User: The target is a Streptomyces peptidase inhibitor family I36 protein: MNIAQRIGTLTAVTLAAVAGTVTFASSANAEGTWQCSHWYEGTACARTVSGGYDVSWYKQPEADGGGAHLTEFWLECLNGYRYNSAGAFWISPYETRTYVFSIGSRGSCRAKVVDYTTSKTFYSSYAG
The starting design is a 72-residue minibinder: NQEQLTKQLAAVIGVAKKKIAAGDTKAFDQLIKLFERIIKRLEAGEPSEEAKRLMKTARELIAQMRERLAQQ

Predicted starting complex, target first:
């Protein structure tokens, strides 16, 4: 596995190394398709990747008049836990930003996108 | 890294000041948590004099936001 094979995928998958296998041991996620929810302000998506969860936000400026917004990803899981990303970032209109939560398998989780500039929050559909 | 954290702190201060001035309290809990995470990370290293000044400003804004939440 190596790993530069997929857009938005971390090679954290690497580990599945049990009895000679390289990836997707019993503790890894199966890679999934993007599970998206569409909002007037943008599109939030999540998918499983072998090392955890890949999340994305595509920003539309229409509701907010444009400009860059200070934004942060969180991951919310049905197991009750919430995980924040490494910090907030600026996103400009029509950009897509992604982040990988390298937390292994945690069951069903969704992206939570916090827009600090507008004080609004958006969610993806659940992945996993 | 300290430089990136300092820039992030300045950005969050700007957003928080605007929300306080507008009376928009919807993200205050989340802004407070973000401030606290940045301050903790800066304190774990050696913050510059600029970072220390921004940390003081951030703590004042946290107090203001908490006061406004308590009035609701």
């Amino acid at each position: 596995m190596n790993i530069a094979q997929r857009i938005g995928t971390l090679t954290a998958v690497t580990l599945a190394a049990v009895a000679g296998t390289v990836t997707f041991a019993s503790s890894a996620n199966a890679e999934g398709t993007w599970q998206c929810s569409h909002w007037y302000e943008g599109t939030a998506c999540a998918r499983t990747v072998s090392g955890g969860y890949d999340v994305s936000w595509y920003k539309q400026p229409e509701a907010d008049g444009g400009g860059a917004h200070l934004t942060e990803f969180w991951l919310e899981c049905l197991n009750g836990y919430r995980y924040n990303s490494a910090g907030a970032f600026w996103i400009s209109p029509y950009e897509t930003r992604t982040y990988v939560f390298s937390i292994g398998s945690r069951g069903s989780c969704r992206a939570k996108v916090v827009d600090y500039t507008t004080s609004k929050t958006f969610y993806s559909s659940y992945a996993g | 890294n300290q430089e990136q954290l300092t820039k992030q702190l300045a950005a969050v201060i700007g957003v928080a000041k605007k929300k306080i001035a507008a009376g928009d309290t919807k993200a205050f809990d989340q802004l407070i948590k973000l401030f606290e995470r940045i301050i903790k990370r800066l304190e774990a290293g050696e913050p510059s004099e600029e970072a220390k000044r921004l940390m003081k400003t951030a703590r004042e804004l946290i107090a203001q936001m908490r006061e406004r939440l308590a009035q609701q």
What is the site like?

Reply: The target's strands present Leu70, Trp74, Trp90 and Val114 among polar residues such as Glu72, Lys112 and Ser119. Its loops add Ser85 to Ala88 and Tyr116 to Thr118. The starting binder has no reliable placement on it. All structures and binding outcomes here are predictions, with no measurements behind them.

User: I only have budget for binder swaps that improve binding. Does Gln8→Arg qualify?

Reply: It doesn't; predicted binding goes down. The swap adds positive charge to helix 1, but neither version docks clearly enough to show why that hurts.

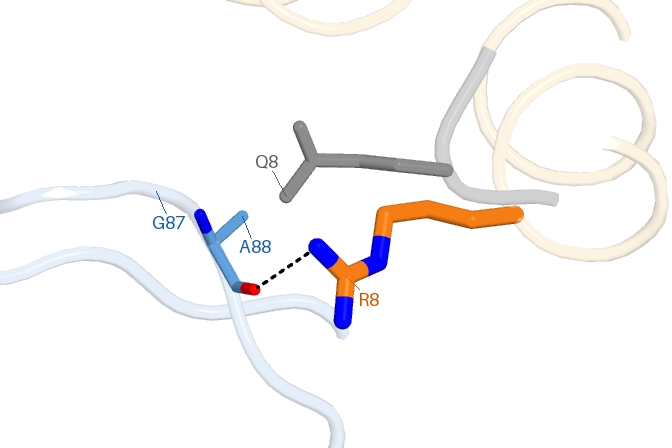
Gln8→Arg, with the old side chain gray, the new one orange, and target Gly87 and Ala88 blue. The close-ups each come from a single predicted structure, whose polar contacts are dashed; the description keeps to bonds found in a majority of the models.

User: Would Asp24→Gln with Leu34→Phe bind weaker than the parent sequence, the best so far, or stronger?

Reply: Weaker, the prediction says. The binder's loop loses a charge and helix 2 gains an aromatic ring, with no dependable contacts to explain the result.

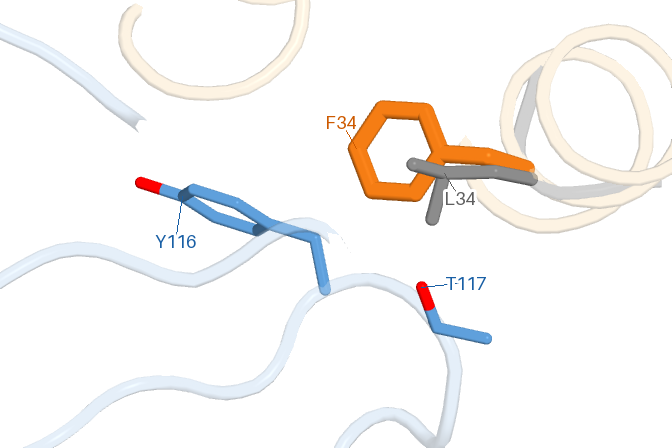
Leu34→Phe near target Tyr116 and Thr117, with the old binder overlaid on the new pose.

User: Assess whether Lys19→Leu with Leu31→Glu damages binding.

Reply: It does; modelled binding suffers. Helix 1 trades a charge for a hydrophobic group and helix 2 does the reverse. Placement stays uncertain, so the cause does too.

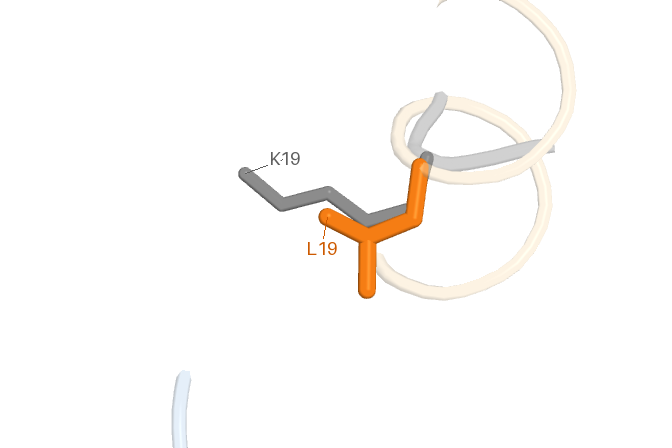
Lys19→Leu, with the old binder overlaid on the new pose and no target residue nearby.

User: How should Lys19→Asn with Arg37→Phe rank?

Reply: Below the parent sequence in predicted binding, so the starting design stays. Each helix loses a positive charge, again without a trustworthy interface to interpret.

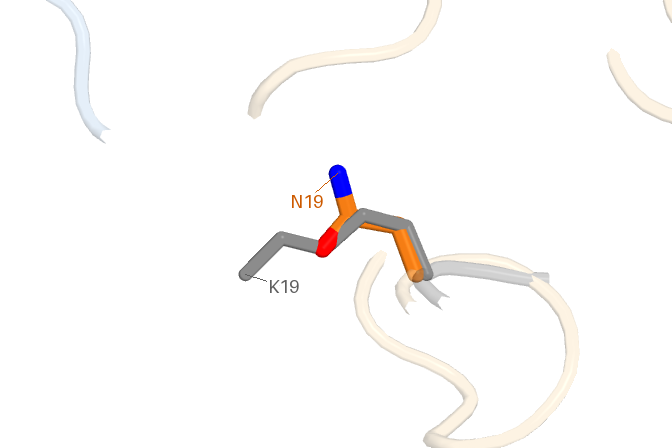
Lys19→Asn, with the old binder overlaid on the new pose and no target residue in range.

User: Does Ala27→Ile with Gln30→Tyr earn a place in my budget?

Reply: It does; predicted binding rises sharply, and this becomes the parent sequence. The binder now has a well-defined position. Its loop residue Ile27 rests against target Tyr116 and Ser119. On helix 2, Tyr30 meets target Trp74, Val114 and Tyr116, hydrogen-bonds to Lys112, and makes a backbone hydrogen bond with Tyr116. The larger side chains plausibly anchor the binder on this hydrophobic patch, though neither swap can be credited alone.

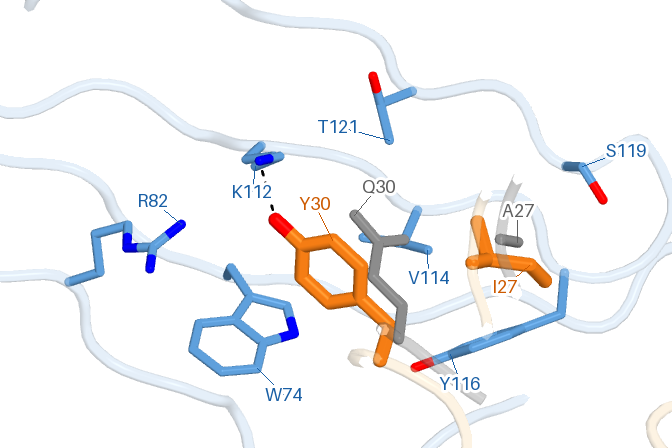
Gln30→Tyr and Ala27→Ile among target Trp74, Lys112, Val114, Tyr116 and Ser119.

User: Would Val12→Ala with Ile27→Leu bind weaker or stronger?

Reply: Much weaker, by prediction, and the defined pose is lost. Val12 on helix 1 only grazes target Leu70 in the parent sequence, while Ile27 contacts target Tyr116 and Ser119. Either shrinking the first or reshaping the second could be responsible.

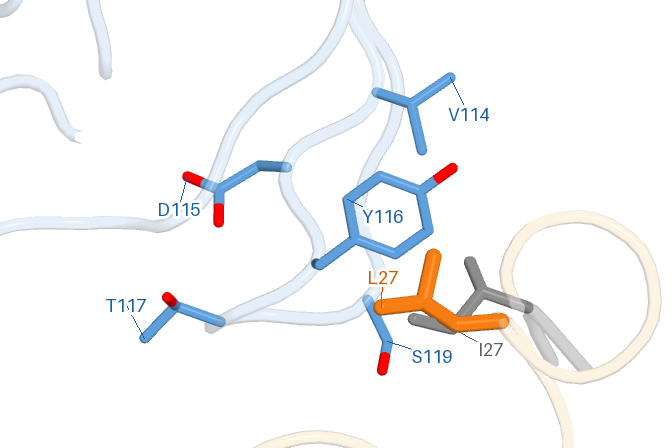
Ile27→Leu overlaid on the earlier pose, near target Val114, Tyr116 and Ser119.

User: Assess whether Ala11→Val damages binding.

Reply: It does; computed binding suffers badly. Ala11 on helix 1 lies against target Trp90, and with valine the binder has no clear placement. Valine branches close to the backbone, which may crowd that ring or suit the helix poorly.

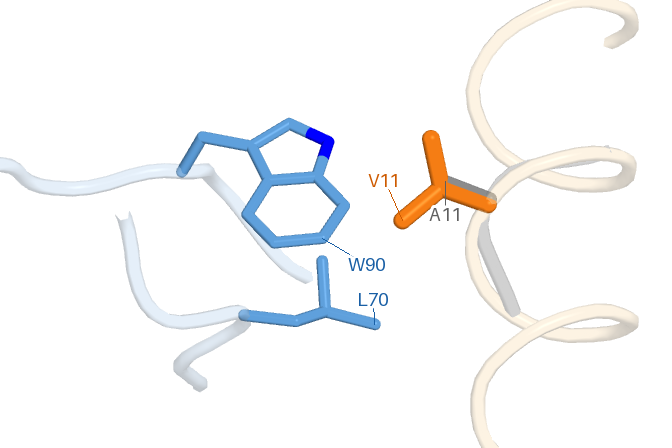
Ala11→Val overlaid on the earlier pose, beside target Leu70 and Trp90.

User: Where does Lys19→Ser with Arg37→Val rank?

Reply: Far below the parent sequence in predicted binding. There, Lys19 hydrogen-bonds to target Ser119 and the backbone of Tyr116 and Thr117. Binder Arg37 forms a salt bridge with target Glu72, touches Asn84 and bonds to the Ser85 backbone. The variant has no settled pose, perhaps because its short side chains cannot reach those partners.

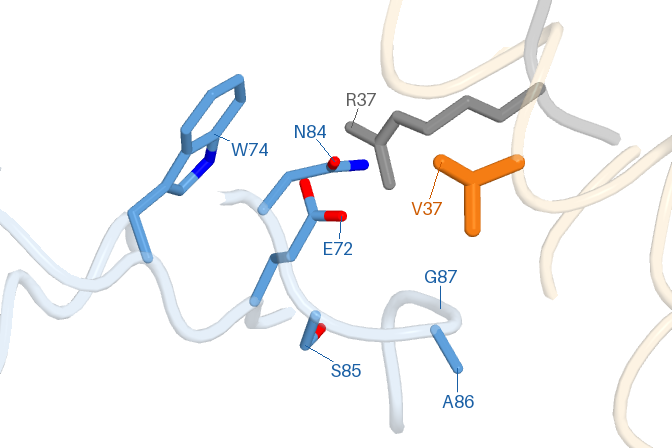
Arg37→Val near target Glu72, Asn84 and Ser85.

User: Does Val12→Leu with Tyr30→Ser qualify as an improvement?

Reply: It doesn't; predicted binding falls steeply and docking becomes uncertain. Serine lacks the ring that spans target Trp74, Val114 and Tyr116, and probably cannot reach Lys112. That is a likely cause, although extra bulk near target Leu70 may contribute.

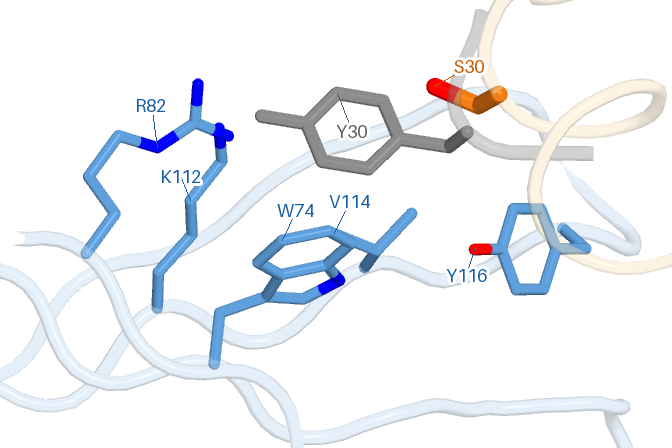
Tyr30→Ser among target Trp74, Lys112, Val114 and Tyr116.

User: Would Ala11→Asp bind weaker or stronger?

Reply: Stronger, as modelled, and it is carried forward. Asp11 keeps alanine's contact with target Trp90 and adds a hydrogen bond to it. A carboxylate can accept a bond from the indole NH, which valine cannot, and that probably explains the gain.

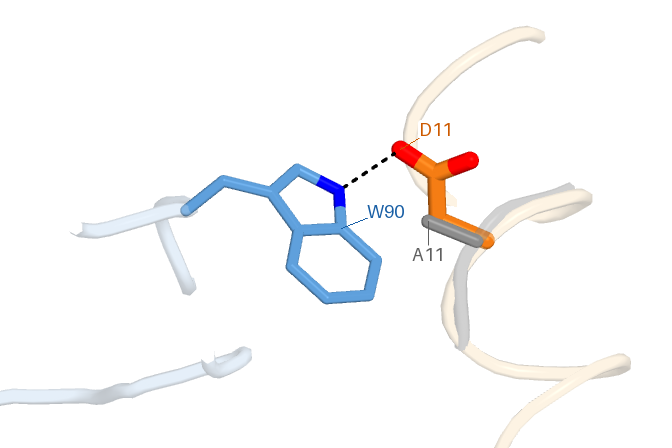
Ala11→Asp beside target Trp90.

User: Assess whether Lys19→Glu with Lys33→Arg damages binding.

Reply: It does; expected binding drops heavily. Glu19 still bonds to target Ser119 but loses lysine's bonds to the Tyr116 and Thr117 backbone. Position 33 on helix 2 touches target Trp74 either way, and binder Arg37 picks up a bond to the target's Ser85 backbone. The charge reversal is the likelier culprit, since a carboxylate cannot donate hydrogen bonds to backbone carbonyls.

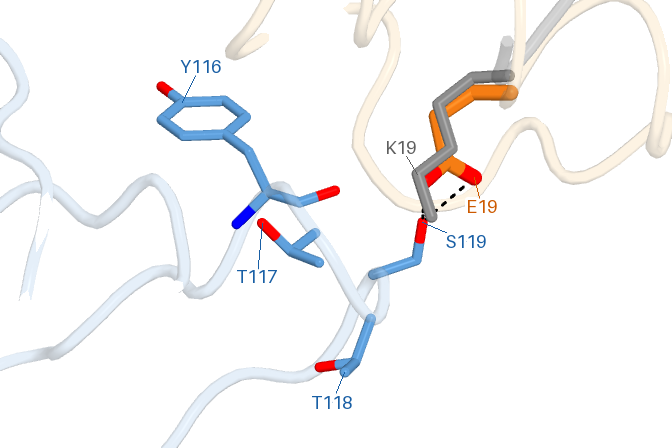
Lys19→Glu beside target Tyr116, Thr117, Thr118 and Ser119.

User: How should Leu31→Phe with Lys33→Asp rank?

Reply: Above the parent sequence in predicted binding, so both swaps are kept. Position 31 still meets target Tyr116, and position 33 target Trp74. Binder Val12 and Val15 gain packing against target Leu70 and Trp90 respectively, while Lys19 loses its bond to the target's Tyr116 backbone. Phenylalanine may fit the tyrosine better, or aspartate may suit a surface bearing target Arg82 and Lys112; their effects aren't separated.

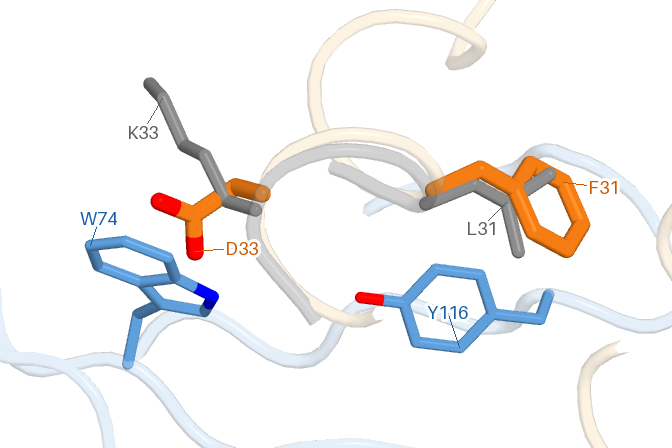
Lys33→Asp and Leu31→Phe with target Trp74 and Tyr116.

User: Does Ile27→Val qualify for the budget?

Reply: It doesn't; predicted binding is about flat, so Ile27 stays. Valine keeps the contact with target Ser119 and exchanges Tyr116 for Val114, apparently an even trade.

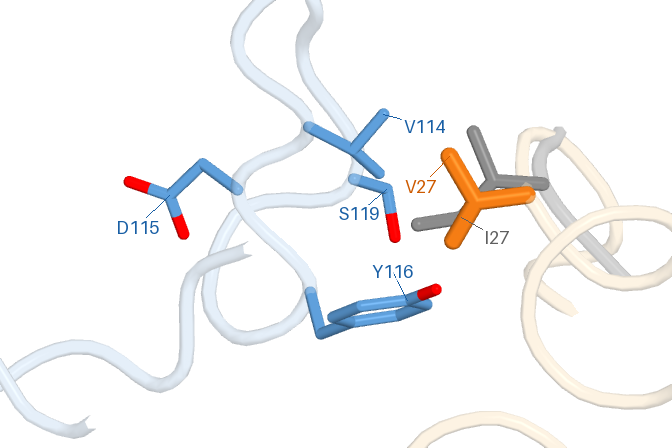
Ile27→Val near target Val114, Tyr116 and Ser119.

User: Would Asp11→Val with Phe31→Trp bind weaker or stronger?

Reply: Far weaker, by prediction, with no reliable pose. Valine cannot make aspartate's hydrogen bond to target Trp90 and already fares poorly here alone. Whether tryptophan also upsets the contact with target Tyr116 is unresolved.

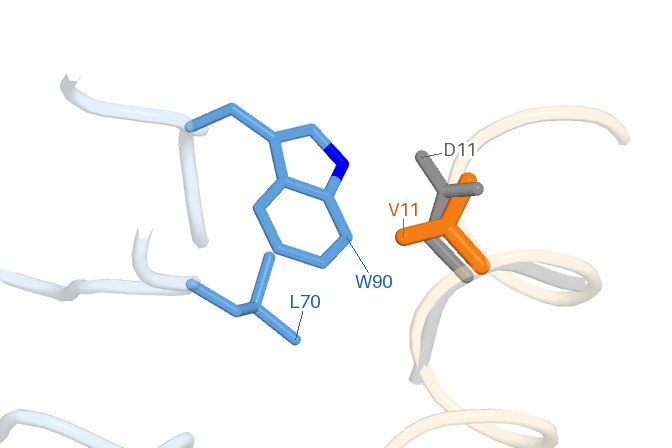
Asp11→Val overlaid on the earlier pose, beside target Leu70 and Trp90.

User: Assess whether Ile27→Leu with Phe31→Tyr damages binding.

Reply: It doesn't; modelled binding is roughly stable, and the parent sequence stays. Leu27 keeps target Tyr116 and Ser119 and adds Val114. Tyr31 still lies against target Tyr116 and now bonds to its backbone, while binder Tyr30 loses its backbone bond with that residue, so the changes may cancel. Leucine's tolerance here casts suspicion on Val12→Ala in the earlier pair, though the backgrounds differ.

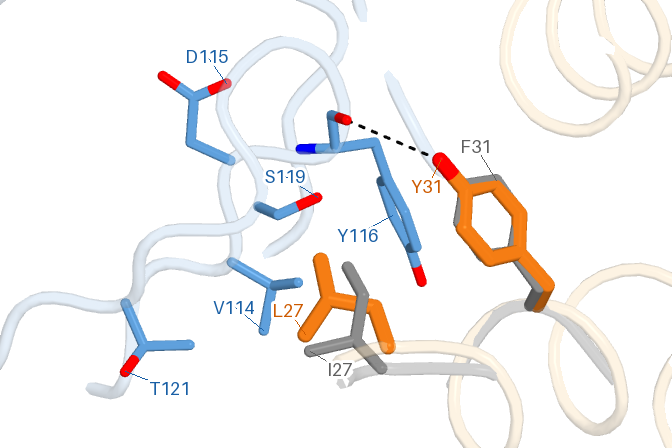
Ile27→Leu and Phe31→Tyr near target Val114, Tyr116 and Ser119, with the old binder overlaid on the new pose.

User: How should Asp11→Glu with Asp24→Ile rank?

Reply: Far below the parent sequence in computed binding, and its placement is unclear. Glutamate may be too long to keep the bond to target Trp90, and isoleucine's side chain cannot reproduce Asp24's hydrogen bond to target Ser119. Either could matter.

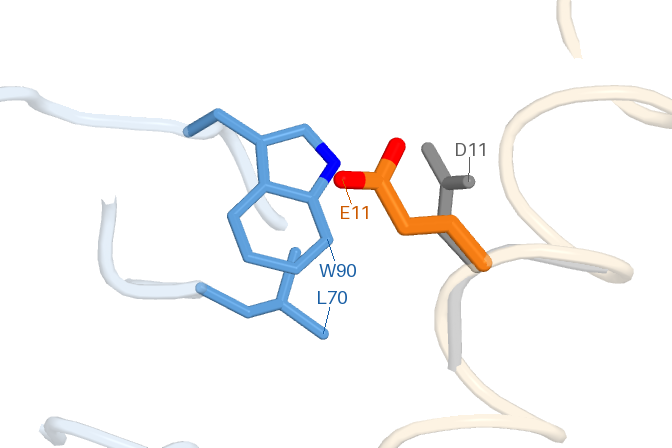
Asp11→Glu overlaid on the earlier pose, beside target Leu70 and Trp90.

User: Is Gln8→Val with Tyr30→Trp worth the budget?

Reply: It isn't; predicted binding goes down sharply. Val8 merely brushes target Ala88, whose backbone glutamine hydrogen-bonds to. Trp30 still covers target Trp74, Lys112, Val114 and Tyr116 but lacks tyrosine's bonds to Lys112 and Tyr116, and binder Asp33 loses touch with target Trp74. Packing alone seems a poor substitute for these polar contacts.

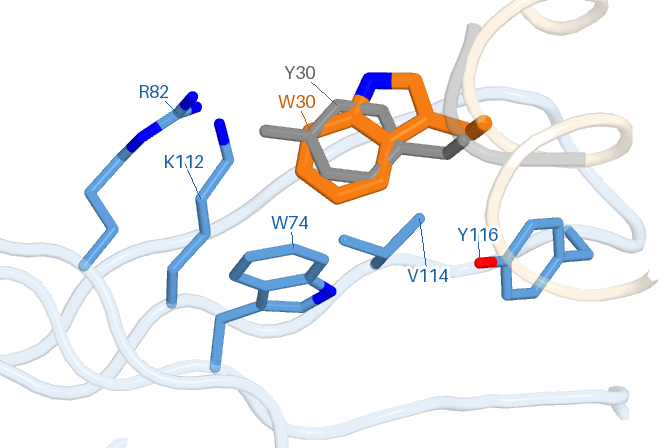
Tyr30→Trp among target Trp74, Lys112, Val114 and Tyr116.

User: Which design comes out best, and what does this target want?

Reply: The best carries Ala11→Asp, Ala27→Ile, Gln30→Tyr, Leu31→Phe and Lys33→Asp. It is predicted to bind far better than the start, with a confidently modelled interface.

Its sequence is: NQEQLTKQLADVIGVAKKKIAAGDTKIFDYFIDLFERIIKRLEAGEPSEEAKRLMKTARELIAQMRERLAQQ

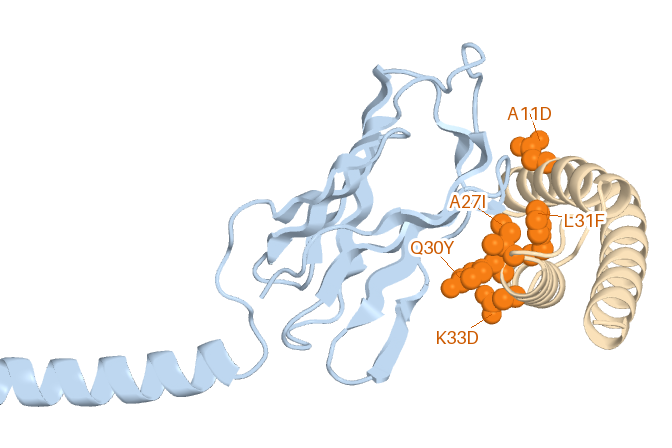
The whole complex, with the target pale blue, the binder pale orange and side chains that differ from the start as orange spheres.

The predictions favor a hydrophobic center over target Trp74, Val114 and Tyr116. On the binder, that means Tyr30, which both packs and hydrogen-bonds, isoleucine or a similar aliphatic residue at 27, and phenylalanine or possibly tyrosine at 31, supported by Asp33 and Leu34. Along helix 1, they favor a short hydrogen-bond acceptor, Asp11, at target Trp90, with Val12 and Val15 against target Leu70.

Polar contacts surround this center: binder Gln8, Lys19 and Arg41 reach the target's loop backbones, Asp24 bonds to target Ser119, and Arg37 pairs with target Glu72.

The clearest thing to avoid is valine at binder position 11. The predictions also disfavor arginine at 8, seen only in the starting background, and variants that replace Val12, Lys19, Asp24, Tyr30 or Arg37, although that evidence comes from paired swaps.